Substitutions in a minibinder against a DUF1425 domain-containing protein

The target was a DUF1425 domain-containing protein from an unclassified Nitratiruptor.

Target sequence: MKRWLIALSVLFLLTGCAKSVSNETISNPDRNIVKNSYLEQKVEILDHHTRYTNGLLEAMVQLHNKTKDFQDLEYRFIWLDSDGFVAEKEPWQPLTLNGLETTQVNSIAHTPNATDFKFEIRQKQ

Starting binder sequence: SPEAERIAALIMKRLAEQAKPGESVEIVVPRREAEEIMRLLRERGADPEQEDILNPLGNVFLNVRRL

Predicted complex (target, then binder):
């Protein structure tokens, strides 16, 4: 049943815009998002998107703590130019997720050269 | 492949423009092209390294050092 539901979702995506969610698009959080493998079992990316705000790229990432425990994390956005080169690295920022919490983090690039982003998340040290 | 050649040339150009010897540029490249891009870069005197390979279905993030 679950494999068939996943397969149907993939086929459905091919016949409509939902198909692109599993492909190589930059808007897919799994393409440009870096987590260490330990953290993958505890925190998931539910959604992400971008838009332009006053000519600058804004990105949103929605995070979910899959565990019942607090997760003390750090995250950052890394902005990419149209050729895929790093244009700007933001500093690591703290984030605490309560058990089973879903939250959203946003940032706006400081350079008009940004057309995409990379999102990094790690356990706070 | 023509895509790998294009991307390798783009990286070498960016290195020449923005990096001193020993400095690096960082770029996201398609997974399917990453090995060929790295081979071409090594042939051309650069030192590429894959970073953050935690998503095997995603793009590859390269750090390319100018020698």
């Amino acid at each position: 049943m679950k494999r068939w539901l996943i397969a149907l979702s993939v086929l459905f995506l091919l016949t409509g815009c939902a198909k692109s969610v599993s492909n190589e698009t930059i808007s897919n959080p799994d393409r440009n998002i870096v987590k260490n493998s330990y953290l993958e079992q505890k925190v998931e990316i539910l959604d992400h998107h971008t838009r332009y705000t006053n000519g600058l790229l804004e990105a949103m990432v929605q995070l979910h703590n899959k565990t019942k425990d607090f997760q003390d994390l750090e995250y950052r956005f890394i902005w990419l130019d149209s050729d895929g080169f790093v244009a700007e690295k933001e500093p690591w920022q703290p984030l605490t997720l309560n058990g089973l919490e879903t939250t959203q983090v946003n940032s706006i690039a400081h350079t008009p050269n940004a057309t995409d982003f990379k999102f990094e998340i790690r356990q706070k040290q | 492949s023509p895509e790998a050649e294009r991307i390798a040339a783009l990286i070498m150009k960016r290195l020449a423009e923005q990096a001193k010897p020993g400095e690096s540029v960082e770029i996201v490249v398609p997974r399917r092209e990453a090995e060929e891009i790295m081979r071409l870069l090594r042939e051309r005197g650069a030192d590429p390294e894959q970073e953050d390979i935690l998503n095997p279905l995603g793009n590859v993030f390269l750090n390319v050092r100018r020698l």

All complexes described here were modelled, and every binding outcome is a prediction drawn from those models, with nothing measured.

Candidate 1. The substitution was F to Y at position 61, in the binder's third strand, where F61 lay against the target's V86 and K118. Predicted affinity decreased, and the starting design remained the baseline. Y61 kept K118, met I78 and hydrogen bonded to the target's E120, but lost V86. The new polar contact apparently did not repay the altered fit of the ring.

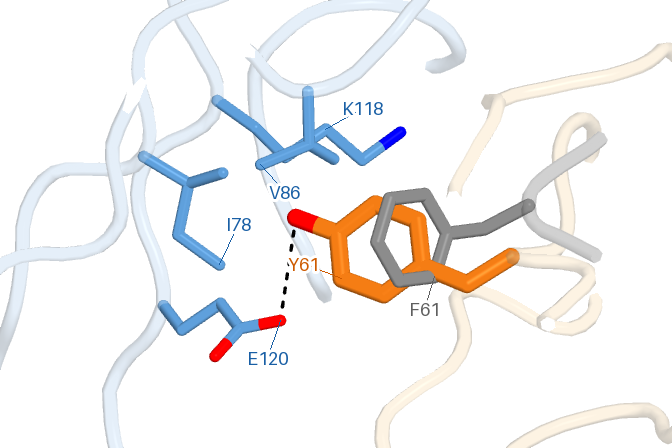
F to Y at position 61 beside I78, V86, K118 and E120, with the old side chain gray, the new one orange and target residues blue. Only one of the repeated predictions is pictured each time, with dashes for its possible hydrogen bonds; a bond that most other predictions lack is treated as absent in the text.

Candidate 2. L became N at position 54, a binder loop residue that rested on the target's V34, K35 and N36. The modelled interaction was about as strong as before, and the baseline stayed. N54 only grazed N36, which suggests that the leucine's contacts had contributed little.

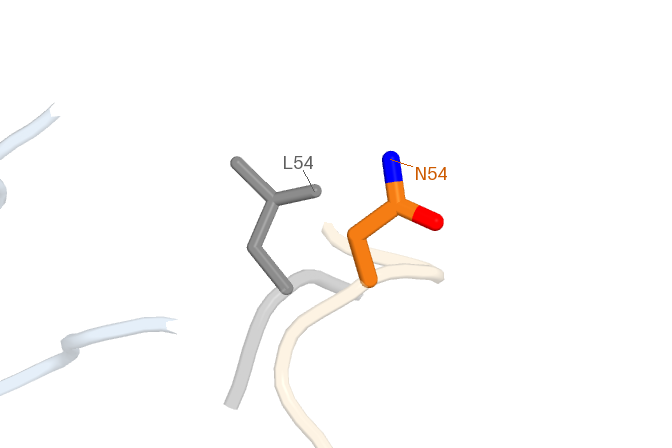
L to N at position 54, with the old binder laid onto the new pose and no target residue near enough to draw.

Candidate 3. The substitutions were L to I at position 10, E to R at 26 and F to S at 61. L10, in the first helix, touched the target's D83 and F85. E26, in the first strand, lay against V86, shared a backbone hydrogen bond with it and formed a salt bridge with K89. F61 met V86 and K118. This was a much poorer predicted binder and was dropped. It had no reliable placement on the target. Arginine facing K89 and the loss of the ring were plausible causes, but their effects could not be separated.

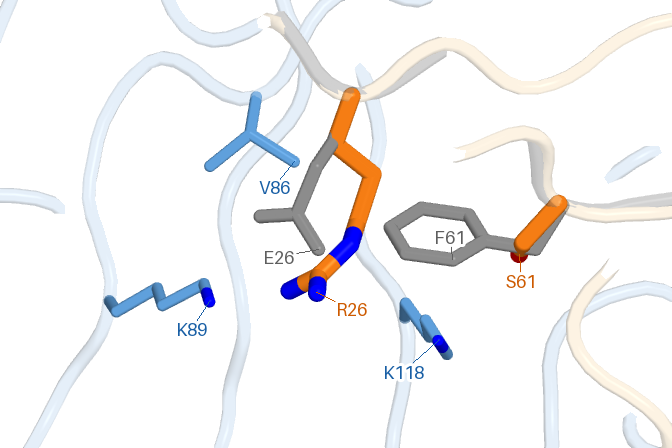
E to R at 26 and F to S at 61, laid onto the baseline pose near target V86, K89 and K118.

Candidate 4. L became Q at position 10, R became I at 14, and I became M at 27. All three original residues touched the target's F85. L10 also met D83, I27 met G84, and R14 formed salt bridges with D81 and D83. Predicted affinity fell sharply, leaving the baseline in place. The model could not settle on a complex, perhaps because charge pairing and the nonpolar cover over F85 were disturbed together.

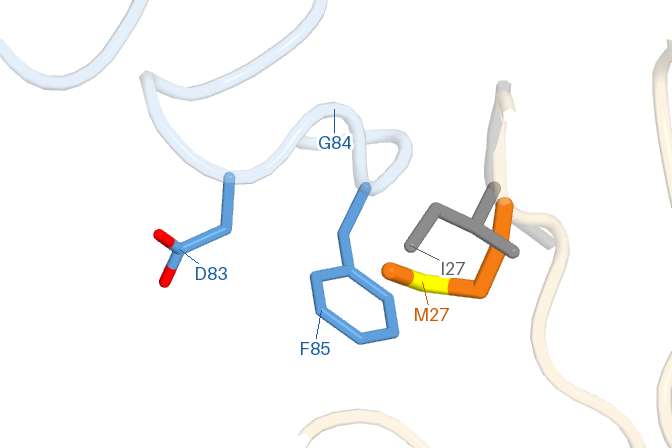
I to M at 27, laid onto the baseline pose near target D83, G84 and F85.

Candidate 5. A single substitution, L to T at position 10, replaced a helix residue in contact with the target's D83 and F85. The candidate was expected to be a weaker binder and was not kept. T10 touched the same residues, so contacts alone did not explain the result. Threonine is smaller, more polar and less suited to a helix, any of which may have mattered.

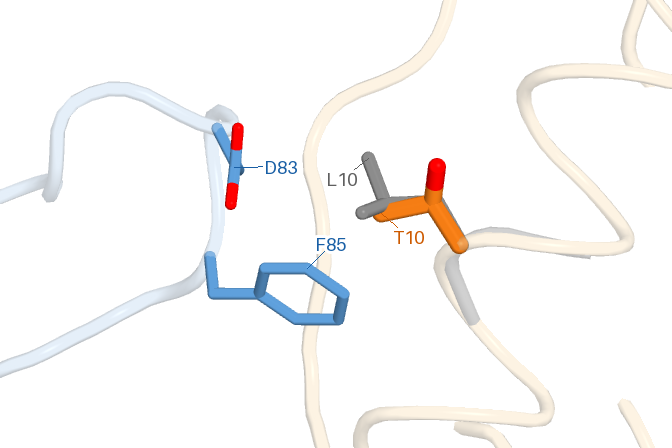
L to T at 10 beside target D83 and F85, with the old binder laid onto the new pose.

Candidate 6. This candidate combined I to Q at position 27, L to F at 57 and G to E at 58. I27 sat against the target's G84 and F85. In the binder's loop, L57 had no lasting contact and G58 just brushed D30. The modelled interaction became much weaker, and the baseline held. No dependable pose emerged. A polar amide beside F85 or an acid near D30 could have been responsible.

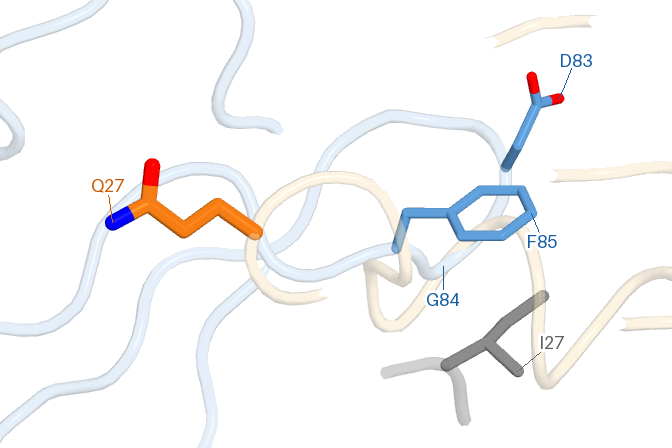
I to Q at 27, laid onto the baseline pose near target D83, G84 and F85.

Candidate 7. V became H at position 25, L became M at 57, and G became L at 58. V25, in the first strand, touched the target's F85, while L57 made no persistent contact and G58 skimmed D30. The result was a far poorer predicted binder, which was discarded. Its position on the target was uncertain. Histidine may have fitted badly against F85, although the loop substitutions could also have contributed.

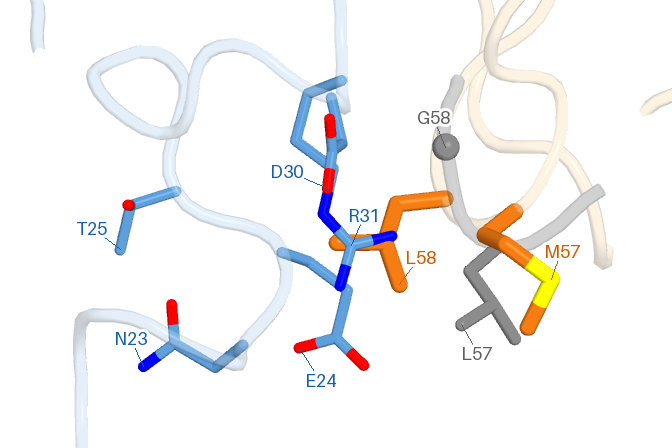
L to M at 57 and G to L at 58, laid onto the baseline pose near target N23, E24, T25, D30 and R31.

Candidate 8. The substitutions were R to Q at position 14, E to W at 26 and F to M at 61. R14 paired with the target's D81 and D83 and touched F85, E26 engaged V86 and K89, and F61 met V86 and K118. Predicted affinity decreased greatly, so the starting design remained the baseline. No trustworthy complex was obtained, possibly because two charged partners and an aromatic ring were removed at once.

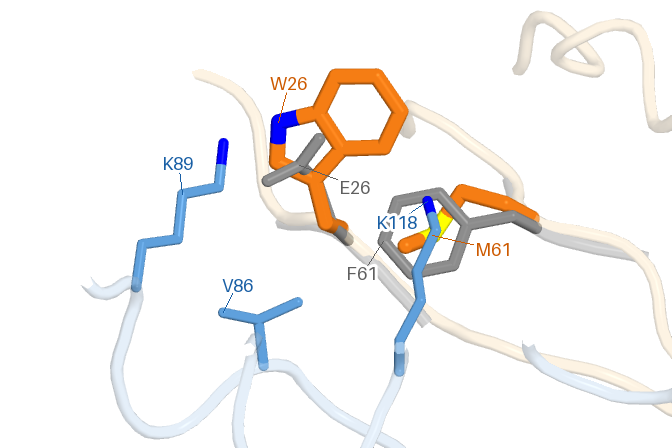
E to W at 26 and F to M at 61, laid onto the baseline pose near target V86, K89 and K118.

Candidate 9. N became E at position 59, in the third strand, where the asparagine had only brushed the target's R31. Predicted affinity increased, and this candidate became the baseline. E59 formed a salt bridge with the target's K118, the likeliest source of the gain, since glutamate supplied both reach and a complementary charge. Nearby, the binder's L57 came against R31 and its L54 left N36.

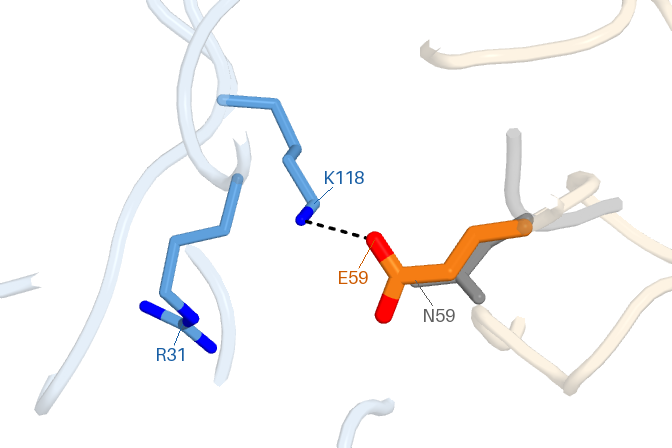
N to E at 59 beside target R31 and K118, with the old binder laid onto the new pose.

Candidate 10. L became F at position 10, I became Q at 27, and L became V at 54. L10 touched the target's D83 and F85, I27 touched G84 and F85, and L54 now shared a backbone hydrogen bond with K35. This was expected to be a much weaker binder than the baseline and was set aside. It could not be placed with confidence. Q27 had also appeared in candidate 6, making it a suspect, though it was never tested alone.

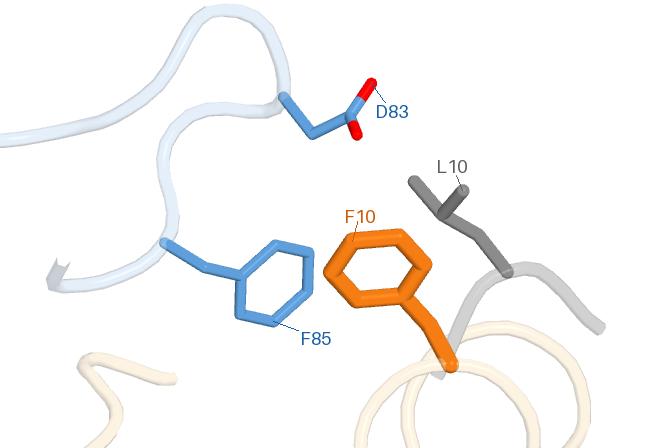
L to F at 10 beside target D83 and F85.

Candidate 11. The substitutions were L to M at position 10, E to D at 51 and E to P at 59. L10 met the target's D83 and F85, the loop residue E51 grazed K89, and E59 paired with K118. The modelled interaction weakened greatly, and the baseline was unchanged. M10 kept both neighbours, D51 had no stable partner, and P59 merely skimmed D30 and R31. The binder shifted, losing contacts from L54 to K35, L57 to R31 and F61 to I78. Proline removed the salt bridge and may have distorted the strand, but its share of the loss was unknown.

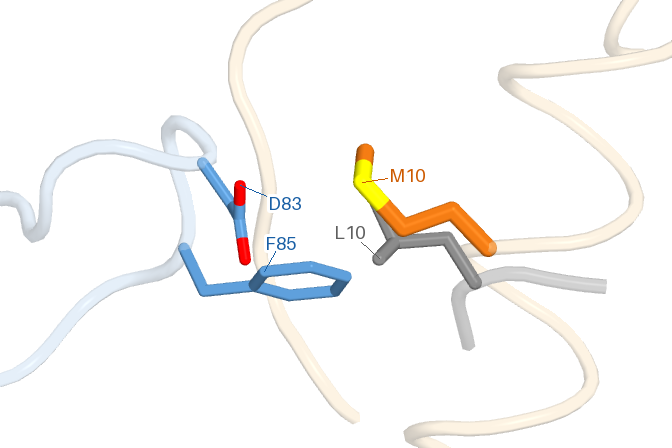
L to M at 10 beside target D83 and F85.

Candidate 12. Three loop residues changed: L to N at position 54, L to D at 57 and G to N at 58. L54 had its backbone hydrogen bond with the target's K35, L57 leaned on R31, and G58 had no regular contact. The candidate was a better predicted binder and became the baseline, carrying E59 with it. N54 hydrogen bonded to the backbone of K35 and lay against K35 and N36, while the binder's P56 now met R31. Neither D57 nor N58 held a target contact. The loop may have settled more favorably as a whole. N54 could not be given the credit, especially as it had made little difference alone in the starting design.

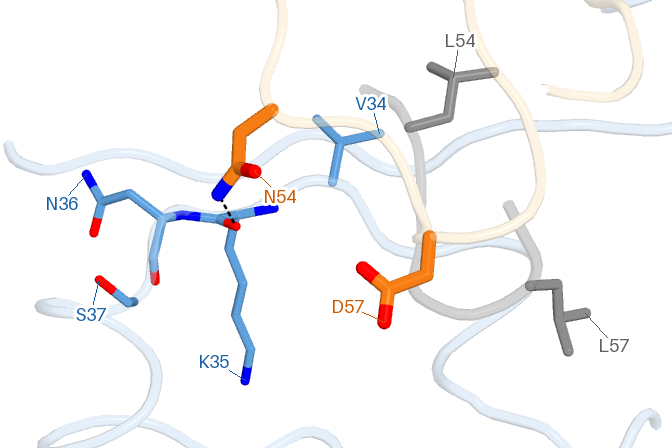
L to N at 54 and L to D at 57 near target V34, K35, N36 and S37, with the old binder laid onto the new pose.

Candidate 13. I became M at position 53, a loop residue resting on the target's V34. Predicted affinity was essentially unchanged, and the baseline was retained. M53 only brushed E120, and the binder lost both the N54 hydrogen bond to K35 and the P56 contact with R31. These individual loop contacts therefore seemed dispensable.

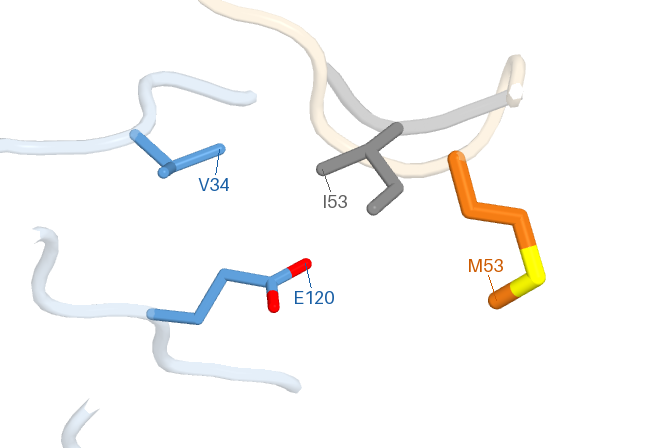
I to M at 53 beside target V34 and E120.

Candidate 14. The substitution was F to H at position 61, whose ring in this baseline touched the target's I78, V86 and K118. The modelled interaction got weaker, and F61 stayed. H61 kept only a faint contact with V86, while N54 lost N36 and its hydrogen bond to K35. The smaller, more polar ring probably covered this nonpolar patch less well.

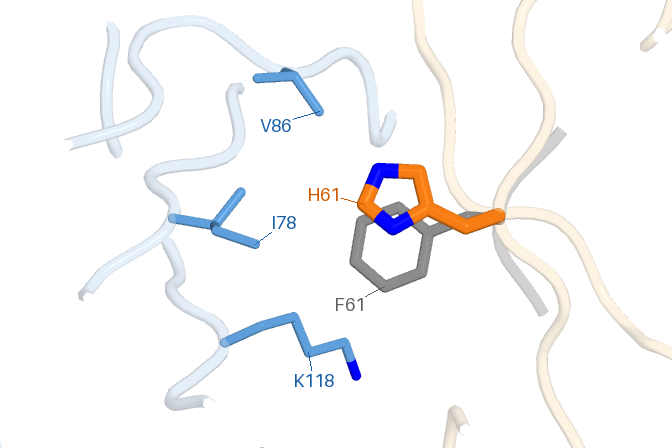
F to H at 61 beside target I78, V86 and K118.

Candidate 15. L became Y at position 10, R became I at 14, and E became D at 59. L10 touched the target's D83 and F85, R14 paired with D81 and D83 and touched F85, and E59 paired with K118. A large drop in predicted affinity followed, and the baseline stood. Y10 kept its neighbours and added a hydrogen bond to D83, D59 still paired with K118, and I14 retained only F85. The pose moved: the binder's N58 gained V34 and K35, while N54 lost K35 and V28 lost K118. Losing the R14 salt bridges was a plausible cause, though not an isolated one.

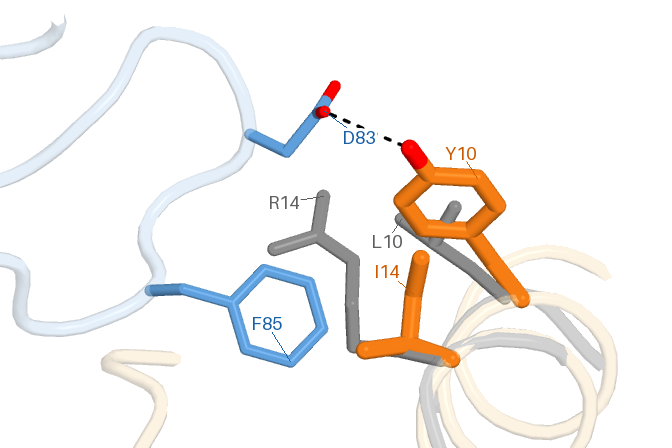
L to Y at 10 and R to I at 14 near target D83 and F85, with the old binder laid onto the new pose.

Candidate 16. F became S at position 61, replacing the ring that met the target's I78, V86 and K118. This was a poorer predicted binder and was not adopted. S61 made no sustained contact, E59 gained R31, and N54 lost N36. Serine was presumably too short and polar to cover the patch.

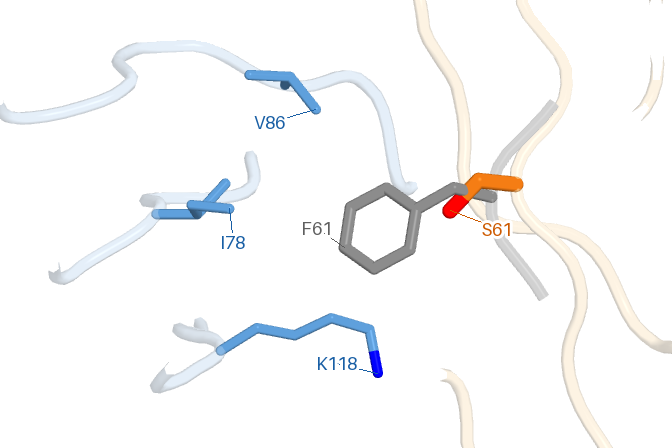
F to S at 61 beside target I78, V86 and K118.

The best design overall was candidate 12, with N54, D57, N58 and E59. It was expected to be a much stronger binder than the starting design, and its interface was modelled with confidence.

Final binder sequence: SPEAERIAALIMKRLAEQAKPGESVEIVVPRREAEEIMRLLRERGADPEQEDINNPDNEVFLNVRRL

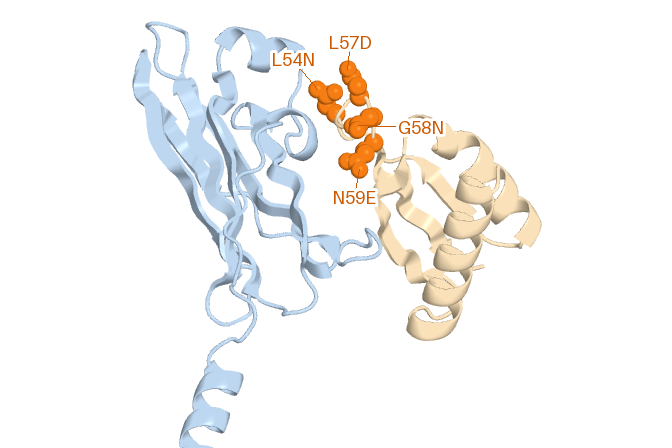
The whole final complex, with the target pale blue, the binder pale orange and side chains that differ from the start as orange spheres.

For this target, the predictions favored a nonpolar cluster around its F85, supplied by the binder's L10, I11, V25 and I27. Beside that cluster, the binder's E26 and V28 made backbone hydrogen bonds with the target's V86 and G84. The favored designs also matched charges, with binder R14 facing D81 and D83, E26 facing K89, and E59 facing K118. Only the benefit of E59 was shown by a single substitution; the case for R14, E26, V25 and I27 rested on contacts and combined changes.

At binder position 61, the predictions favored phenylalanine against the target's I78, V86 and K118, over tyrosine, histidine or serine. Positions 53 and 54 were more tolerant, and the polar set N54, D57 and N58 was favored as a group. The predictions argued against threonine at position 10, against changing several residues around F85 together, and against giving up salt bridges or nonpolar contact, even where a new hydrogen bond appeared.